# A nanobody against HypA

The target was hydrogenase maturation factor HypA from Methanobrevibacter.

Target sequence: MHSSTVVQSILNVALETAEEYDANKVTEINVEIGKLNWITTDKLKYIFSVLSKDTLAENAELIVNEADAKIKCYNCNYIGLIDNINKEIIPMVLCPKCGSHRVNVLKGYDLNIGNITIEK

Starting nanobody, numbered sequentially along the chain: QVQLVETGGGLVQTGGSLRLSCKASGRLRVVRAMGWFRQAPGKERDFVAKINLRDGDTTYADSVKGRFTISRDNASNMVYLLMNNLKPEDTAVYYCAASYNSNSAVNLPFAYAYWGQGTQVTVSS

Computed backbone of the complex, before any changes:
């Protein structure tokens, strides 16, 4: 459900862009997804293929780039990047310097839509 | 951009009928479906009915099957919801919505990009 909502938002932006420019097809959609986002690239692409069927964005290439996460630690005052690669085994975000869970995630959860390529 | 304007709501007695209308305007080329949702006080927005704008296929929530009919006039870009045999539980704000998808498996609000302001339907006992 949550993944479908996110993918639908991507699709809506692409189709609005196609309509705005009187395009006949969307060929490529670039998205940037934070490494702490719970949606995997494979799941995002699969759901997109399902939701985009019978739209101007059907068969568009969804290019997904992962963005680094950044935190502020309230225990040791570290501000910087983190590398939480395996989402399945990390139950919470921890400071890479001191291991504290008293952190604020400054970026790393967001999904941003970049370039949308259309064909007139 | 798509604008949707609902009309036809009001107060009606149990067993009565109403016809809701939704006028769609703007750039509709990529819109594939239109539908009706309703929201009773304190509840989430619930699916009522939708119509596929390309083939006319219709889908209804179980709670309204046999009582409500969705239809479309392509010439005027109007979508209608004829509501017969109304019951107090049909009381809600009714919203017209438009989607870029025609997939019948997507009967949830997230699939709809544009929404009207809503029209109140009140069914008295």
């Amino acid at each position: 459900m949550h993944s479908s909502t996110v993918v639908q938002s991507i699709l809506n932006v692409a189709l609005e862009t196609a309509e705005e420019y009187d395009a006949n097809k969307v060929t490529e959609i670039n998205v940037e997804i934070g490494k702490l986002n719970w949606i995997t690239t494979d799941k995002l692409k699969y759901i997109f293929s399902v939701l985009s069927k019978d739209t101007l964005a059907e068969n568009a290439e969804l290019i997904v780039n992962e963005a680094d996460a950044k935190i502020k630690c309230y225990n040791c005052n570290y501000i910087g990047l983190i590398d939480n690669i395996n989402k399945e085994i990390i139950p919470m975000v921890l400071c890479p310097k001191c291991g504290s869970h008293r952190v604020n995630v400054l970026k790393g959860y967001d999904l941003n839509i970049g370039n949308i390529t259309i064909e007139k | 951009q798509v604008q949707l304007v609902e009309t036809g709501g009001g107060l009606v007695q149990t067993g009565g009928s109403l016809r809701l209308s939704c006028k769609a305007s703007g750039r509709l080329r990529v819109v594939r479906a239109m539908g009706w949702f309703r929201q009773a006080p304190g509840k989430e927005r619930d699916f009522v009915a939708k119509i596929n704008l390309r083939d006319g296929d219709t889908t209804y929530a179980d709670s309204v099957k046999g009582r409500f009919t969705i239809s479309r006039d392509n010439a005027s870009n109007m979508v209608y919801l004829l509501m017969n045999n109304l019951k107090p539980e049909d009381t809600a704000v009714y919203y017209c919505a438009a989607s870029y998808n025609s997939n019948s498996a997507v009967n949830l609000p997230f699939a709809y990009a544009y929404w009207g302001q809503g029209t109140q339907v009140t069914v008295s006992s």

All structures here were modelled, and every verdict on binding is a prediction drawn from them, not a measurement.

## The CDR1 loop and CDR3 position 108

In step 1, R to Q at position 32 of the binder produced much looser predicted binding than the starting design, which served as the template. R32, in CDR1, had hydrogen bonded to the backbone of target D54. Glutamine is shorter and uncharged, and may have served this acidic loop less well, but the variant could not be placed reliably enough to tell. The template was kept.

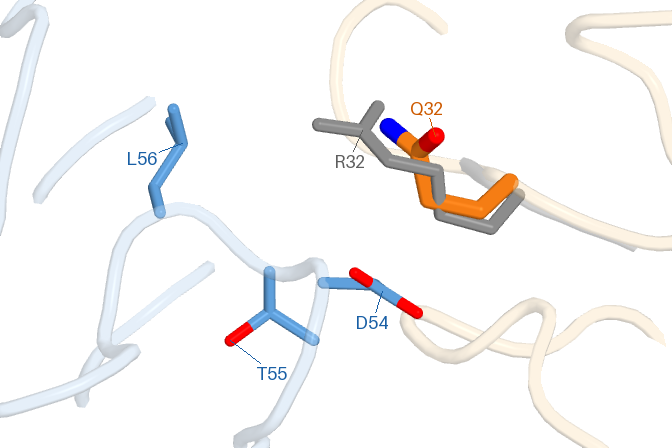
R to Q at binder position 32 near target D54, T55 and L56, with the old side chain gray, the new one orange and the target's residues blue. These views use one predicted model apiece and draw its polar contacts as dashes; the text follows the consensus of the predictions, so the two can differ.

Step 2 changed L to F at position 108, in CDR3, and predicted affinity went up. Neither side chain made steady contact with the target. Elsewhere, binder N101 and N103 gained hydrogen bonds to the backbones of target L51 and V50, respectively, while binder F110 lost its packing against target T5. The larger ring may have acted indirectly, by adjusting how the loop sat. This variant became the template.

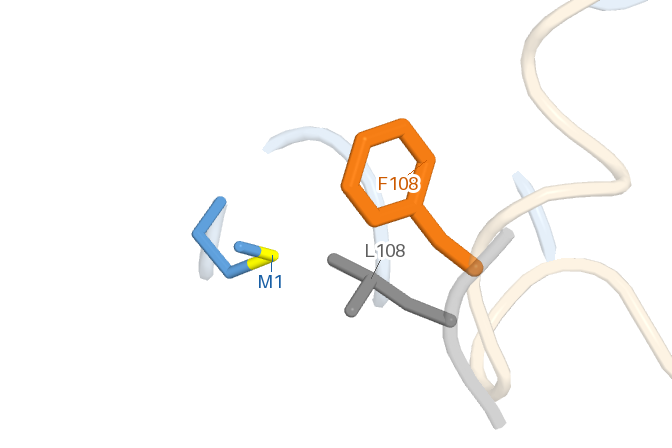
L to F at binder position 108, shown with target M1.

In step 3, the variant with V to L at position 30 was predicted to be a better binder than the template. V30, in CDR1, had rested against target E19 and L56. Leucine kept those contacts and reached target L15 as well, suggesting that the longer side chain filled this largely hydrophobic patch more fully. Although binder Y100 lost a hydrogen bond to target E16, the mutation was carried forward.

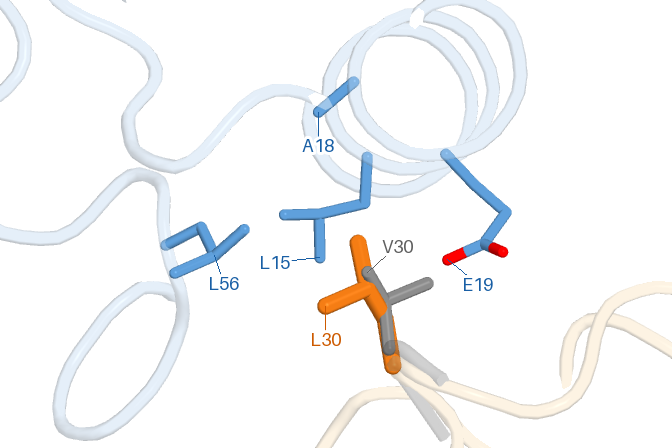
V to L at binder position 30, with target L15, A18, E19 and L56.

When the binder took on R to G at position 27 in step 4, its predicted engagement with the target was preserved. R27 had lain against target E19, hydrogen bonded to its backbone and formed salt bridges with target E19 and D22. Glycine only grazed E19. However, binder R29 gained a salt bridge to target D22 and binder Q1 a hydrogen bond to target E16, which may have compensated. With no clear gain, the template stayed.

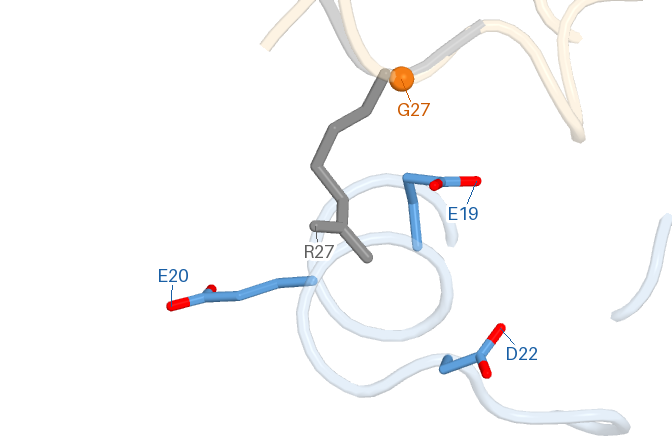
R to G at binder position 27, with target E19, E20 and D22.

Step 5 put R to L at position 29 and L to E at position 30 into the binder, and predicted affinity fell sharply. In the template, R29 formed a salt bridge with target E19 and a hydrogen bond to the backbone of target A23, while L30 sat against target L15, E19 and L56. The variant had no dependable pose. Removing a positive charge and adding a negative one beside an acidic residue plausibly did the damage, but the two mutations could not be judged separately. Neither was kept.

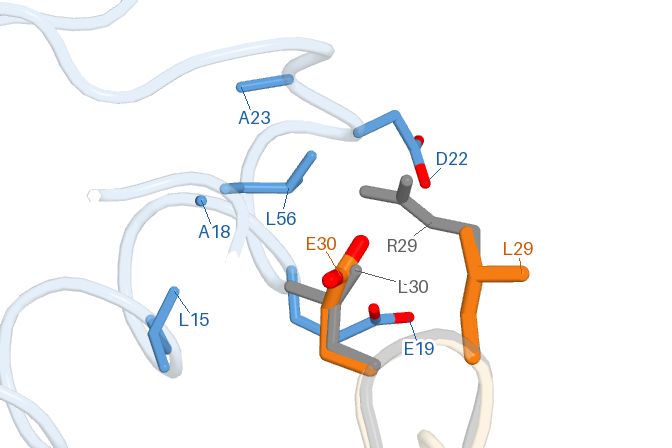
R to L at binder position 29 and L to E at position 30, overlaid on the earlier design's pose, with target L15, A18, E19, D22, A23 and L56.

## Around target D54, E19 and L51

With S to D at position 102 in step 6, the binder was expected to bind much worse. S102, in CDR3, had lightly touched target D54, whereas aspartate made no lasting contact with the target. Repulsion between the two carboxylates was a likely cause. Binder L30 also lost its contact with target L15, and the mutation was dropped.

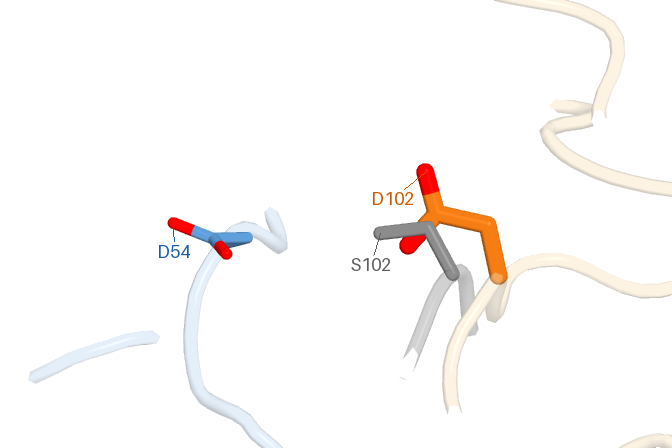
S to D at binder position 102, with target D54.

In step 7, R to S at position 27 produced far looser predicted binding than the template. Serine still lay against target E19 but lacked arginine's salt bridges and backbone hydrogen bond. Binder R29 again picked up target D22, while binder L30 lost target L15. Loss of charge alone could not explain the result, since glycine had been tolerated here. A shift in CDR1 may have mattered, though the contacts did not settle it. R27 was retained.

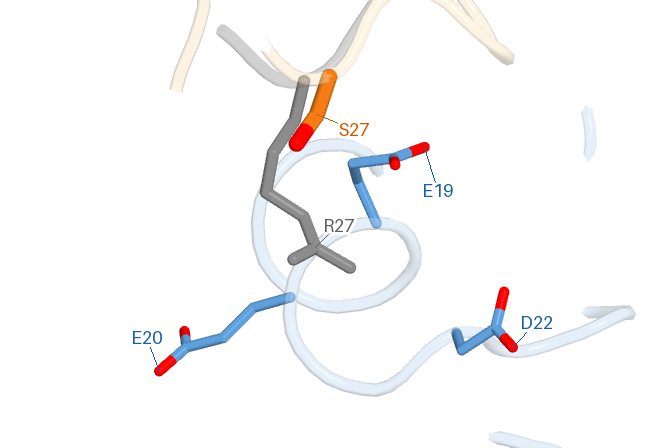
R to S at binder position 27, with target E19, E20 and D22.

Step 8 changed N to M at position 103, in CDR3, and predicted affinity went down. In this template N103 only brushed target V50 and L51, while methionine packed against both. That pairing of hydrophobic side chains looked reasonable, so the contacts did not account for the decline. The template was unchanged.

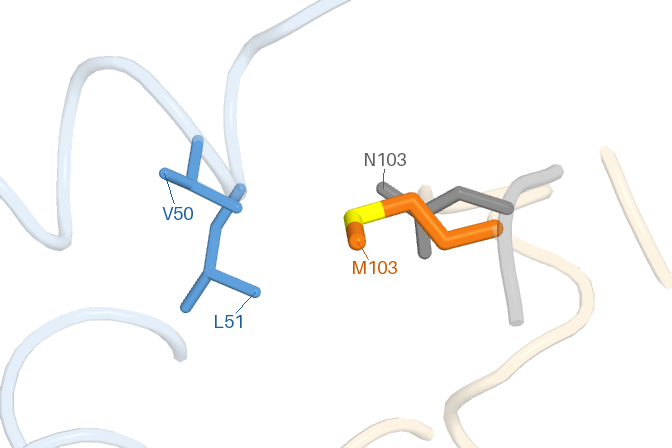
N to M at binder position 103, with target V50 and L51.

In step 9, the variant with A to L at position 105 and A to G at position 111, both in CDR3, was predicted to be a worse binder than the template. L105 packed against target L51, which alanine had only grazed. G111, like A111, lightly touched target Q8, and binder L30 lost target L15. Either added bulk or glycine's flexibility could have unsettled the fit, and both mutations were discarded.

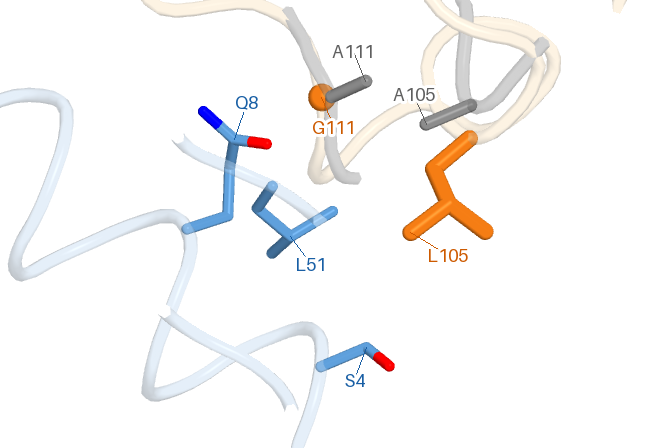
A to L at binder position 105 and A to G at position 111, with target S4, Q8 and L51.

## Around target E16, D54 and Q8

When the binder took on Y to T at position 114 in step 10, its predicted engagement was impaired. Y114, in CDR3, had both packed against and hydrogen bonded to target E16. Threonine also carries a hydroxyl, but it made no steady contact, presumably because it lacked the ring's reach. Y114 was kept.

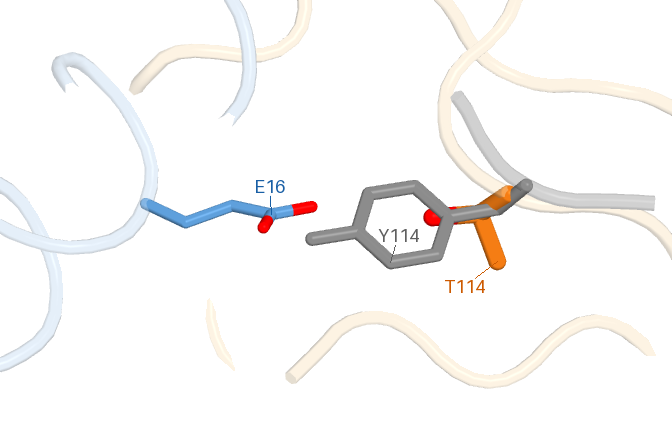
Y to T at binder position 114, with target E16.

Step 11 put R to K at position 54 into the binder's CDR2, and predicted affinity held. Binder R54 had made only marginal contact with target D54, and lysine made none that persisted. Exchanging one positive side chain for another at the edge of the interface apparently cost little, and the template stayed.

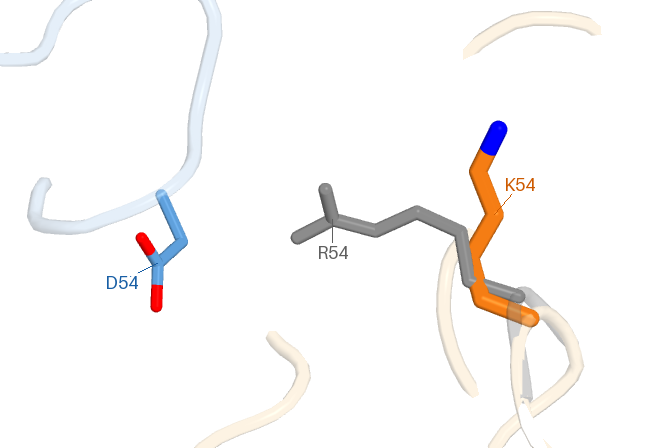
R to K at binder position 54, with target D54.

With A to R at position 111 in step 12, the binder was expected to bind worse. Where alanine had grazed target Q8, arginine hydrogen bonded to it and packed against both Q8 and target L51. Yet binder L30 again lost target L15. The long, charged side chain may have gained local contacts at the expense of the overall fit, and it was not adopted.

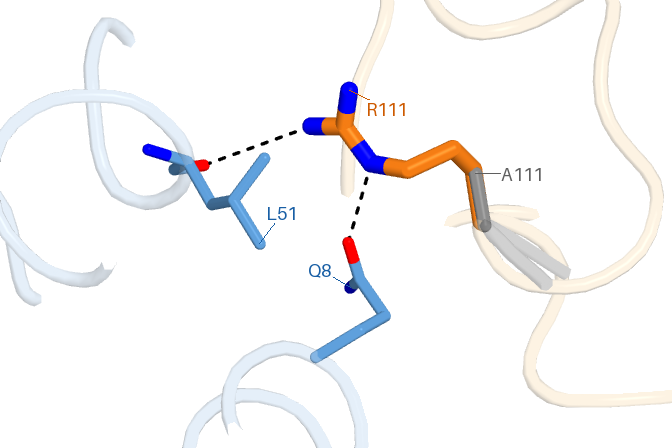
A to R at binder position 111, with target Q8 and L51.

## CDR1 and CDR3 along the target's helices

In step 13, R to S at position 29 together with L to V at position 30 produced much looser predicted binding. No reliable pose emerged to replace the template's, in which R29 held target E19 and A23 and L30 lay on the hydrophobic patch. This variant differed from the design of step 2 only at position 29, so the loss of the pose pointed to R29. Serine has neither its charge nor its length. Both mutations were dropped.

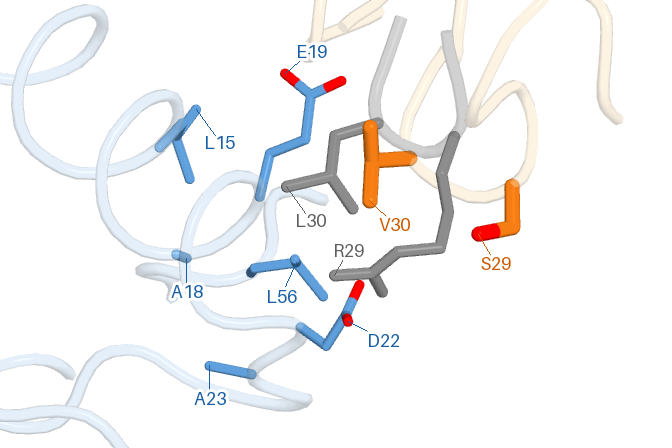
R to S at binder position 29 and L to V at position 30, with target L15, A18, E19, D22, A23 and L56.

Step 14 changed F to H at position 110, and predicted affinity went down steeply. F110, in CDR3, had covered target S4, T5 and Q8 on a helix, whereas the histidine variant could not be positioned with confidence. A smaller, more polar ring was probably a poor substitute for that broad nonpolar face. F110 remained.

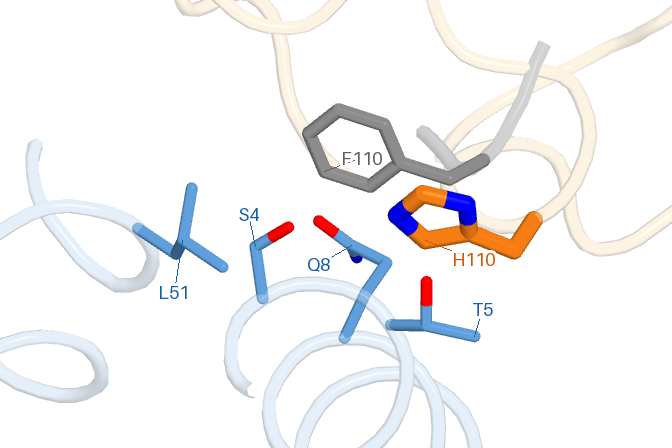
F to H at binder position 110, with target S4, T5, Q8 and L51.

In step 15, the variant with R to Q at position 32 and A to L at position 111 was predicted to be a better binder than the template. R32 had by now only glancing contact with target D54, whereas Q32 hydrogen bonded to its backbone. L111 lightly touched target L51 as well as Q8, and the backbone of binder L30 gained a hydrogen bond to target E19.

The same mutation at position 32 had fared very poorly in step 1, before F108, L30 and L111 were present, so its effect apparently depended on its surroundings. Neither mutation was tested alone on this template, and neither could take sole credit. Both were carried forward.

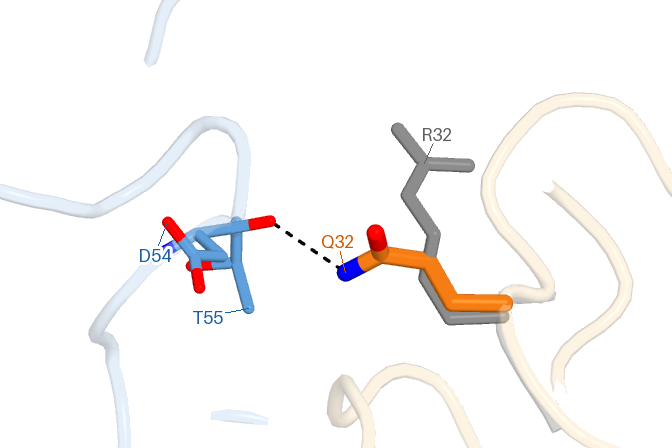
R to Q at binder position 32, with target D54 and T55.

When the binder took on N to Q at position 101 and Y to W at position 112 in step 16, its predicted engagement was impaired. Q101 kept asparagine's hydrogen bonds to target Q8 and the backbone of target L51. Neither aromatic residue at position 112 made steady contact with the target. The contacts thus offered no explanation, and these CDR3 mutations were not kept.

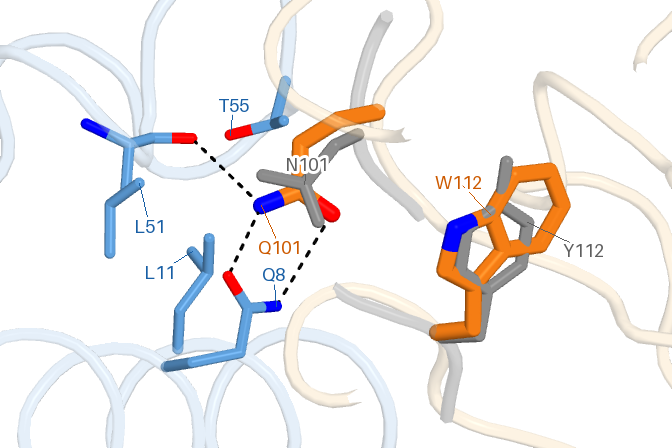
N to Q at binder position 101 and Y to W at position 112, with target Q8, L11, L51 and T55.

## What the target wants from a binder

The best design came from step 15 and differed from the start by carrying L30, Q32, F108 and L111. It was predicted to bind far better than the starting nanobody, although its modelled interface was only moderately confident.

Final sequence: QVQLVETGGGLVQTGGSLRLSCKASGRLRLVQAMGWFRQAPGKERDFVAKINLRDGDTTYADSVKGRFTISRDNASNMVYLLMNNLKPEDTAVYYCAASYNSNSAVNFPFLYAYWGQGTQVTVSS

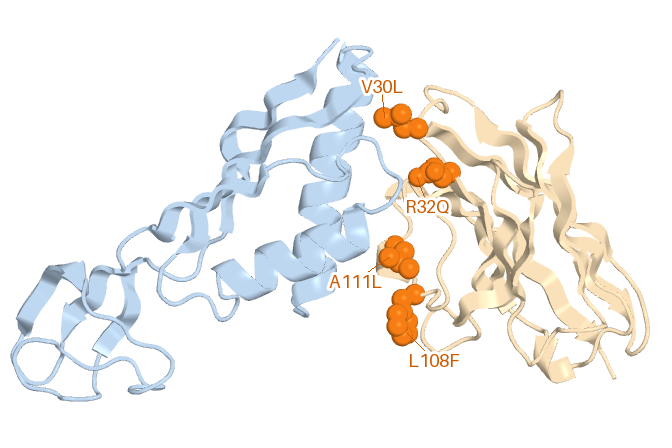
The whole final complex, with the target pale blue, the binder pale orange and the side chains that differ from the start as orange spheres.

In CDR1, the predictions favored a long, positive side chain at position 29, where arginine paired with target E19 and bonded to the backbone of target A23. They favored leucine at position 30 to fill the patch formed by target L15, A18, E19 and L56. Glutamine at position 32 reached the backbone of target D54, but was favored only alongside the other retained mutations.

In CDR3, they favored aromatic rings along the helical surface: F110 over target S4, T5 and Q8, and Y114 reaching target E16. Binder Y100, never mutated, packed against target N12, L15 and E16. Small, neutral polar residues supplied hydrogen bonds, from binder N101 to target Q8 and L51 and from binder S102 to target D54. Phenylalanine was preferred at position 108 despite making no steady contact.

The predictions argued against an acidic residue facing target D54, against removing binder R29, and against smaller, more polar replacements for binder F110 or Y114. Serine at position 27, methionine at 103 and arginine at 111 were also disfavored. Added local contacts were no guarantee of improvement, and several variants with weaker predicted binding shared one feature worth checking: binder L30 had lost its contact with target L15.